The target is the catalytic chain of ferredoxin-thioredoxin reductase.

Target sequence: MTSENQNKKLEAMKNFAEQYAKRTDTYFCSEPSVTAVVIQGLAQHKEELGAPLCPCRYYEDKEAEVKNTFWNCPCVPMRERKECHCMLFITPDNEFAGEKQEISWEDLQGVK

Starting nanobody, numbered sequentially along its chain: EVQLVESGGGLVQAGGSLRLSCVASGITDSRYANAWYRQPPGNERDWVATILDGGTYYADSVKGRFTVSRDNAKNTLYLQMNSLEPEDTATYYCWDYFERIWGQGTLVTVSS

Structure prediction before any mutation:
């Protein structure tokens, strides 16, 4: 069923985000709803487009952007400069950075 | 510089409706997710709703009653609030993920 596939994509994006934050020494936002909606958006793009295209941007042609890869999470700005415009991965010196690199399943699903 | 200005708040009877607007000025090159938060009197700011590319997300307390939408031509974010309850009384803020800024807020008071 599509909801089962969506849950698998959501779990995959949650696990990716947690592992990547730990690898890069970045943190989730002090406001957990920010983290939750971005992960939900990544999961939806992964389901619809086959890739985790950044959900916080407008695209004229999403298929072209997926093929370009520049904005596929972790996007080039994040990989090169630790710049996440969605505030998913935040460097610890940033005022919006929380203390966590994990998000509870309850918080994640509480925004759907 | 980008600025957000909320409007549409006011005094309304329980069961009534209001539509809030958030106008973004200072045009940006890309469009991204926008969100509504609210701060009840004497309480912390709570997440209400978010619109991302391809999806909308709502807090459980407002799901089915509130609808977030966006008019890209007017660079305006909306929150349609129906079946208002006294517990919806709060100052409502819009949030711009890309510019990481808040608006000044608009007060909604729901009387019983």

Every structure and outcome here is a computed prediction, and none has been tested in the lab.

## Round 1: Position 95

The mutation W to F at position 95, in the binder's CDR3, is strongly favored by the calculation. Both rings rest against target M87 and F96, so the partners stay the same while the side chain shrinks. Elsewhere, binder Y32 picks up contact with target R57. A compact, wholly nonpolar ring may fit this greasy patch better and let the neighboring loops settle. This design becomes the reference, the one the next mutation is made on and compared with.

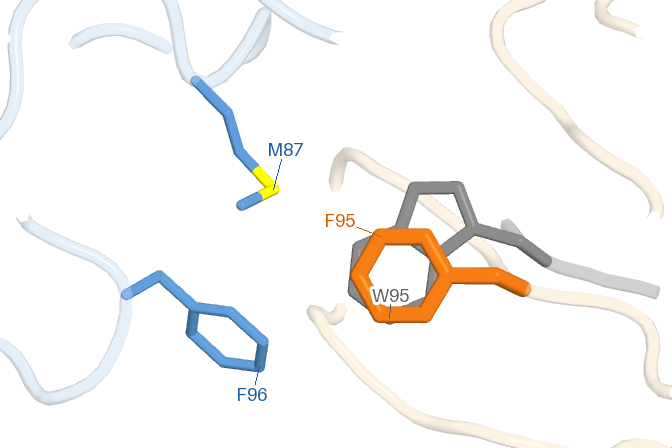
W to F at position 95 beside target M87 and F96, with the old side chain in gray, the new one in orange and target residues in blue. Dashes in these pictures mark polar contacts in a single prediction; only those that persist from model to model count as bonds in the text.

## Round 2: Position 52

Changing L to P at position 52, in CDR2, is heavily disfavored. The leucine lies against target V37 and P55, whereas the proline variant yields no reliable bound arrangement to inspect. Proline has less reach and restricts the backbone, so it could both give up the hydrophobic contact and bend the loop. The reference keeps L52.

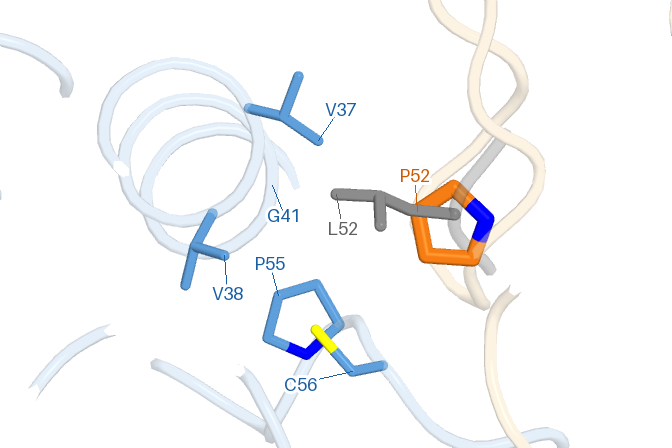
L to P at position 52, with target V37, V38, G41, P55 and C56.

## Round 3: Position 57

The calculation is indifferent to Y to V at position 57, also in CDR2. The tyrosine touches target V37, Q40 and V111 and hydrogen-bonds to the backbone of G41. Valine meets S33 and V37 instead, and the binder shifts on the target.

In CDR1, binder S30 and Y32 lose contacts with the target's C56 to Y58 stretch, while D29 and R31 gain some there. Binder Y37 also reaches target F96. The gains and losses seem to cancel, and the reference stays as it is.

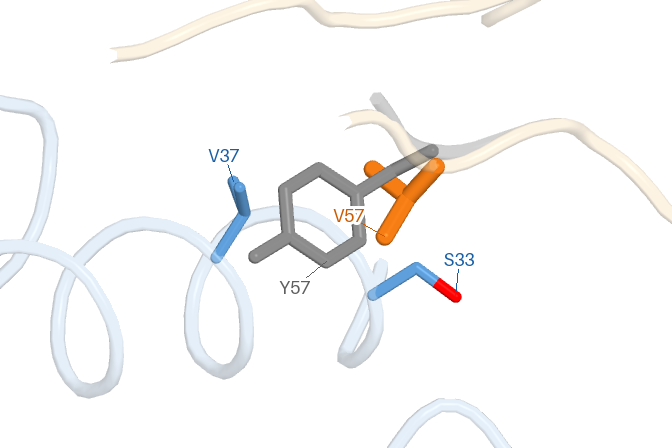
Y to V at position 57 near target S33 and V37, with the old binder laid onto the new pose.

## Round 4: Position 50

With T to L at position 50, the design is strongly disfavored. This CDR2 threonine sits against target V37, and after the swap the binder cannot be placed with any certainty. Leucine might seem a natural partner for valine, but the space may be too tight for a longer side chain. T50 stays.

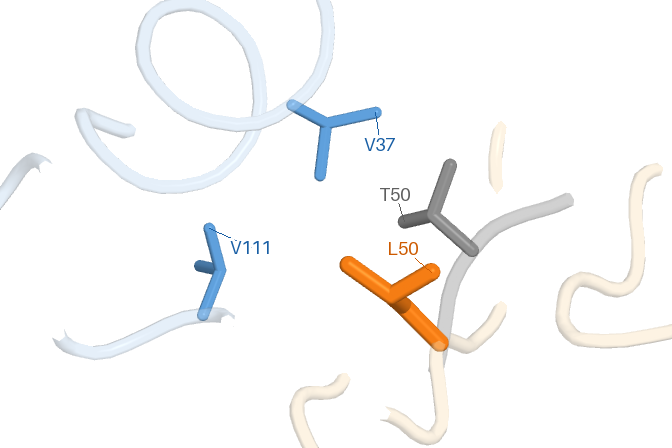
T to L at position 50, with target V37 and V111.

## Round 5: Position 54

The mutation G to R at position 54, in CDR2, is disfavored by a wide margin. Glycine hydrogen-bonds to target Q44 through its backbone. Arginine gives up that bond, lies along Q44 and H45, and forms a salt bridge with E48.

Meanwhile, binder S30, Y32 and D53 lose their packing against target Y58, R57 and P55, respectively. A salt bridge at the edge of the site apparently cannot pay for loosening these neighbors, and the mutation is dropped.

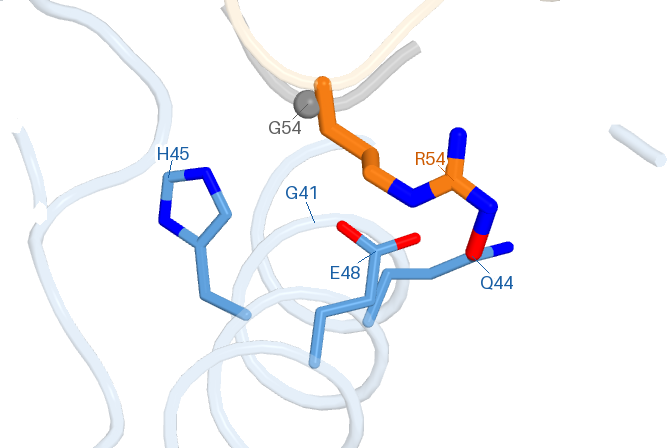
G to R at position 54, with target G41, Q44, H45 and E48.

## Round 6: Position 98

The calculation favors F to H at position 98, in CDR3. Phenylalanine simply leans on target H85, while histidine keeps that contact and adds a hydrogen bond to it. A flat ring with polar nitrogens plausibly suits a partner that is itself both aromatic and polar. H98 joins F95 in the new reference.

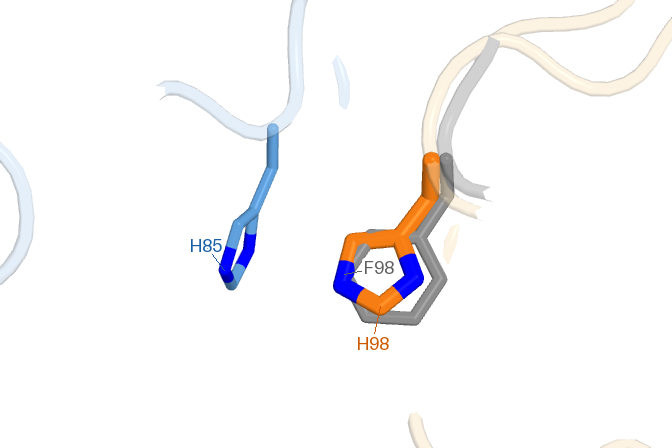
F to H at position 98, next to target H85.

## Round 7: Positions 32 and 50

Together, Y to L at position 32 and T to F at position 50 are strongly disfavored. In the reference, Y32 in CDR1 lies against target R57 and Y58, and T50 meets V37. The double mutant has no dependable pose. Crowding at position 50 would agree with round 4, but the effect of L32 cannot be separated out. Neither mutation is kept.

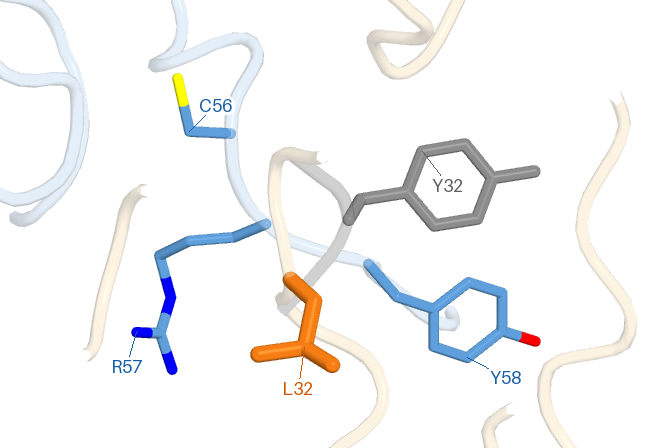
Y to L at position 32 near target C56, R57 and Y58, with the variant laid onto the earlier design's pose.

## Round 8: Position 97

Swapping Y to L at position 97, in CDR3, is disfavored. The tyrosine spans a hydrophobic surface made of target V34, V37, V38, C86 and M87. Leucine reaches only V34 and M87. Its chemistry suits the site, but it seems too small to cover it, so the reference retains Y97.

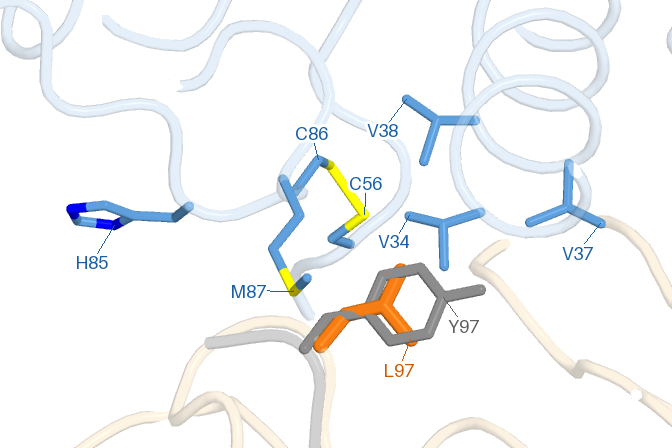
Y to L at position 97, among target V34, V37, V38, C56, H85, C86 and M87.

## Round 9: Position 97

For Y to F at position 97, the calculation shows no real preference. Phenylalanine touches the same target residues as tyrosine: V34, V37, V38, C86 and M87. Read alongside the leucine result, this suggests that the ring does the work and the hydroxyl adds little. The reference is unchanged.

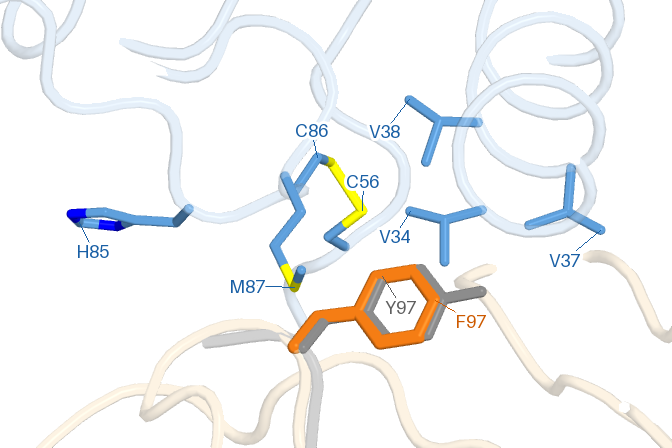
Y to F at position 97, among target V34, V37, V38, C56, H85, C86 and M87.

## Round 10: Positions 31 and 97

Pairing R to K at position 31 with Y to L at position 97 is disfavored. Neither arginine nor lysine at this CDR1 position holds a lasting contact with the target. L97 touches target V34, C86 and M87 but again misses V37 and V38.

Binder L52 gains contact with target V38, and binder Y58 forms a backbone hydrogen bond with target V111, yet these do not make up the loss. Since L97 is disfavored alone, it is the likelier cause. Both mutations are discarded.

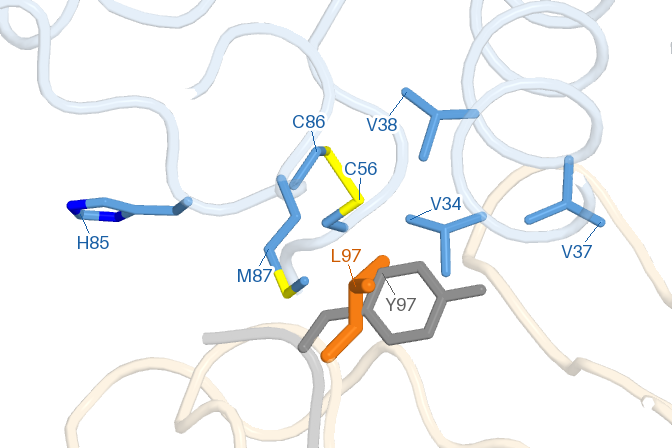
Y to L at position 97, with target V34, V37, V38, C56, H85, C86 and M87.

## Round 11: Position 100

The calculation disfavors R to T at position 100, in CDR3. Arginine does double duty, resting against target M87 and F96 while hydrogen-bonding to N94 and the backbone of C84. Threonine keeps the nonpolar contacts but loses the hydrogen bonds, probably because it is too short to reach. R100 remains.

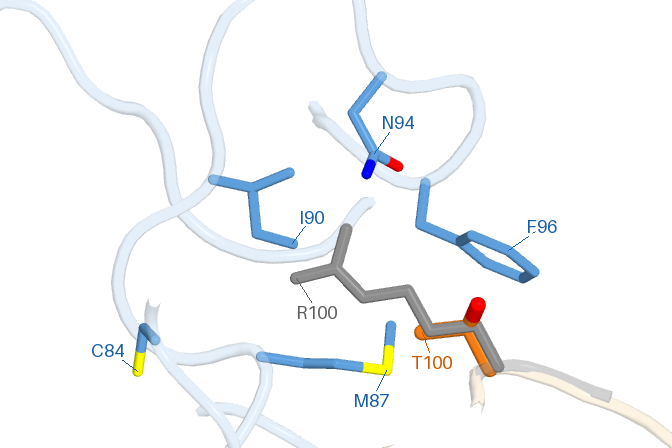
R to T at position 100, with target C84, M87, I90, N94 and F96.

## Round 12: Position 57

The mutation Y to T at position 57 is sharply disfavored. Tyrosine lies over target V37 and Q40, whereas threonine touches S33 and V37 and hydrogen-bonds to S33. The pose moves: binder W47, in the framework, trades target V37 and V111 for E31 and V34, and T50 loses V37, although L52 gains V38.

Valine is nearly the same size and is tolerated in round 3, so the missing ring cannot be the whole explanation. The polar hydroxyl may encourage an arrangement that covers V37 less well. The reference keeps Y57.

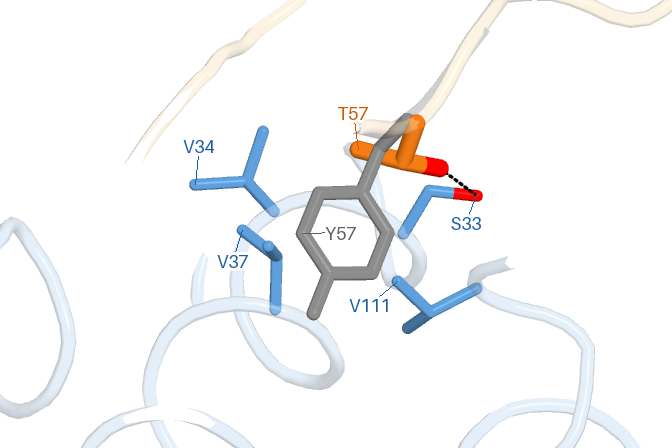
Y to T at position 57 near target S33, V34, V37 and V111, with the old binder laid onto the new pose.

## Round 13: Positions 50 and 97

The combination of T to I at position 50 and Y to W at position 97 is disfavored. Isoleucine, branched near the backbone like threonine, still meets target V37. Tryptophan keeps V34, V38, C86 and M87 but exchanges V37 for C56.

Binder L52 also gains target C56, while W47 leaves V37 and meets E31. Binder D46 ends up near that same E31, putting negative charges together. The larger side chains may nudge the binder out of place, though neither can be singled out. The reference takes neither.

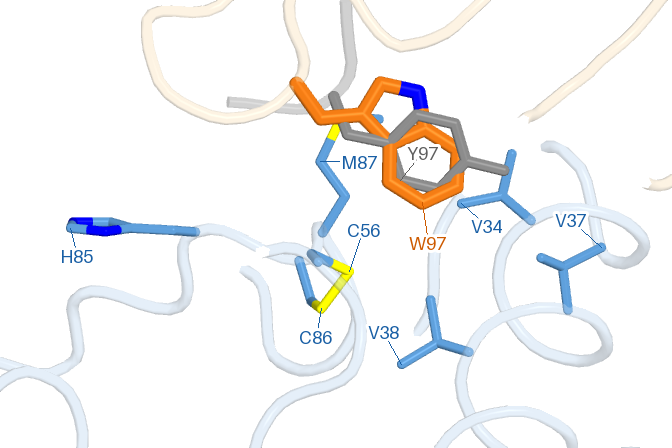
Y to W at position 97, among target V34, V37, V38, C56, H85, C86 and M87.

## Round 14: Position 95

Going from F to T at position 95 is strongly disfavored by the calculation. The phenyl ring nestles against target M87 and F96, while threonine makes no consistent contact at all. Shrinking the side chain helps in round 1, but a short, polar one seems to leave this hydrophobic patch uncovered. F95 is retained.

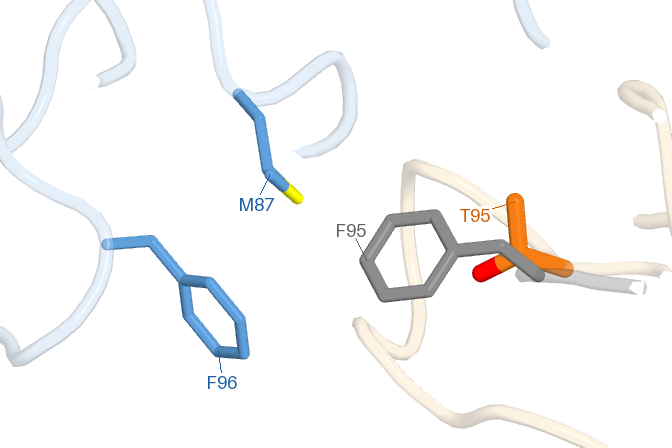
F to T at position 95, beside target M87 and F96.

## Round 15: Positions 32 and 54

Made together, Y to M at position 32 and G to P at position 54 are favored. Methionine preserves the contacts with target R57 and Y58, and its backbone hydrogen-bonds to that of C56. G54 only grazes target Q44 and H45, whereas proline fits against G41, Q44, H45 and P55, with a backbone hydrogen bond to Q44.

Binder S30 gains hydrogen bonds to target R57 and the backbone of Y58, and H98 gains one to the backbone of C56. A flexible methionine may let CDR1 draw closer, and a compact proline may steady CDR2, but the credit belongs to the pair. Both enter the reference.

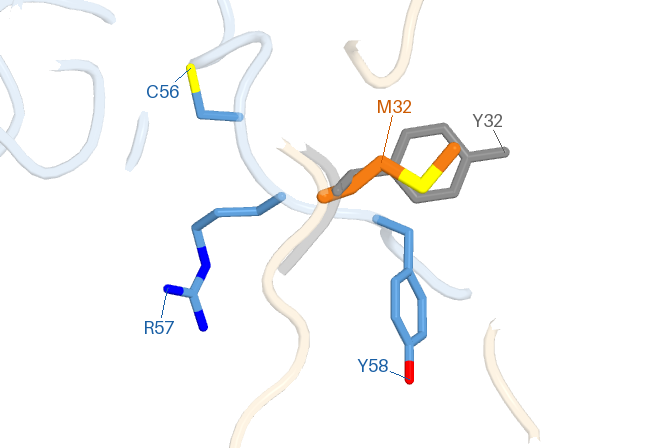
Y to M at position 32, with target C56, R57 and Y58.

## Round 16: Positions 29 and 100

The calculation strongly disfavors D to Q at position 29 combined with R to F at position 100. D29, in CDR1, only brushes target R57, and glutamine holds no stable contact. F100 touches just N94, giving up arginine's hydrogen bonds and its contacts with M87 and F96.

CDR1 loosens too: S30 and M32 lose their backbone bonds to target Y58 and C56, and binder R31 comes close to the similarly charged target R57. Losing R100 is costly in round 11, and removing a negative charge near R57 may add to the damage. The pair is dropped.

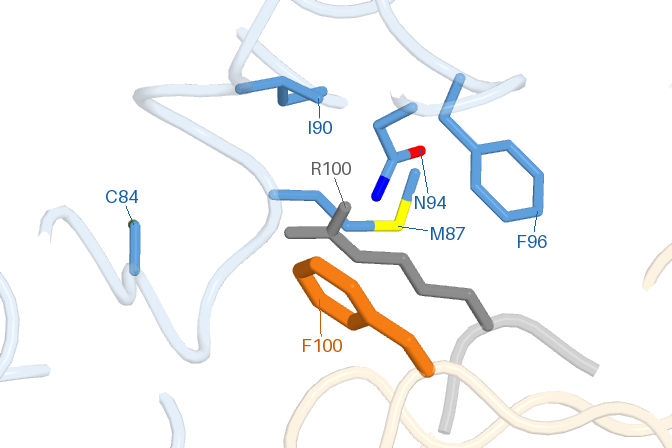
R to F at position 100, with target C84, M87, I90, N94 and F96.

## Round 17: Positions 31 and 53

A design with R to Q at position 31 and D to H at position 53 is disfavored. Position 31 only skims the target either way. In CDR2, H53 keeps aspartate's hydrogen bonds to target H45 and the backbone of P55 and spreads onto R57, Y58 and Y59, but the salt bridge with K62 disappears.

Binder S30 loses its hydrogen bond to target R57, and H98 switches its own from the C56 backbone to H85. The lost charge pairing may outweigh the wider contact, although the mutations are not tested separately. The reference stands.

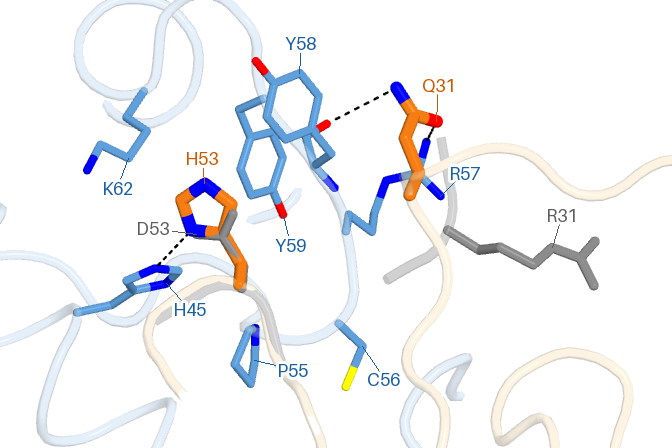
D to H at position 53 and R to Q at position 31, with target H45, P55, C56, R57, Y58, Y59 and K62.

## Round 18: Position 95

The mutation F to Y at position 95 is heavily disfavored. Tyrosine still meets target M87 and F96, but the rest of CDR3 suffers. Y97 loses target M87, H98 its hydrogen bond to the C56 backbone, and R100 its hydrogen bond to N94. The added hydroxyl may crowd a snug, nonpolar site, which would also fit the preference for phenylalanine over tryptophan. F95 stays.

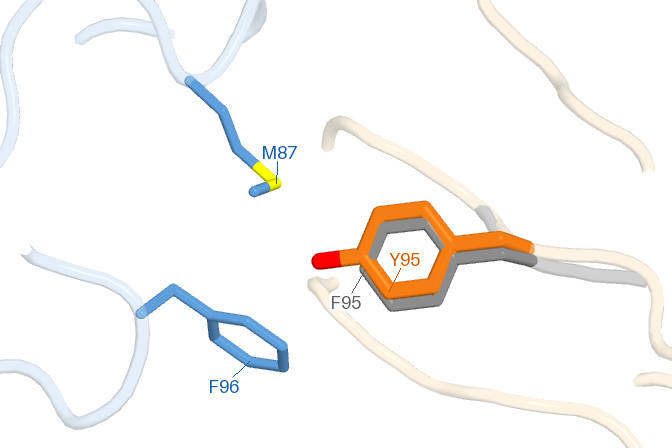
F to Y at position 95, beside target M87 and F96.

## What this target wants

The best design overall is the reference from round 15, which the calculation strongly favors over the start. It carries Y to M at position 32, G to P at 54, W to F at 95 and F to H at 98, and its interface is modelled with confidence.

Final sequence: EVQLVESGGGLVQAGGSLRLSCVASGITDSRMANAWYRQPPGNERDWVATILDPGTYYADSVKGRFTVSRDNAKNTLYLQMNSLEPEDTATYYCFDYHERIWGQGTLVTVSS

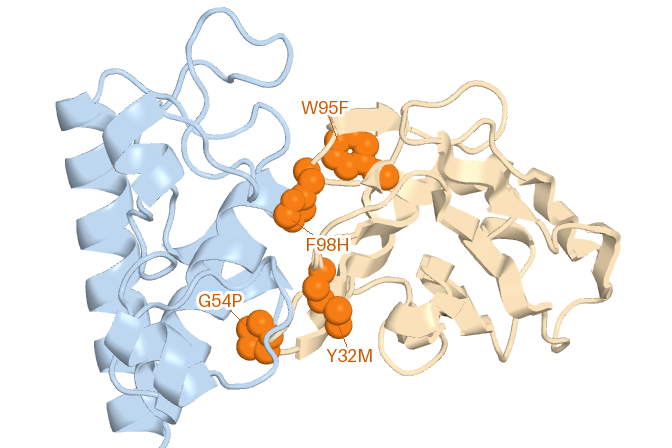
The whole final complex, with the target in pale blue, the binder in pale orange and side chains that differ from the start as orange spheres.

The predictions favor closely fitted rings on the target's hydrophobic surfaces. Against target M87 and F96, binder position 95 does best with phenylalanine, while position 97 takes tyrosine or phenylalanine across target V34, V37, V38, C86 and M87. Binder W47, T50, L52 and Y57 surround target V37, with a small side chain apparently preferred at 50.

Around that core, they favor specific polar partners: H98 against target H85, R100 reaching N94 and the C84 backbone, and, more tentatively, D53 paired with K62. M32 and P54 are favored as a pair, with CDR1 bonded to the backbone of target C56 and Y58, and the proline seated by Q44 and H45.

The calculations argue against bulkier or polar residues at 95, leucine at 50 or 97, proline at 52, arginine at 54, threonine at 57 and giving up the arginine at 100. They also show little reward for a new salt bridge or hydrogen bond when it comes at the expense of neighboring contacts.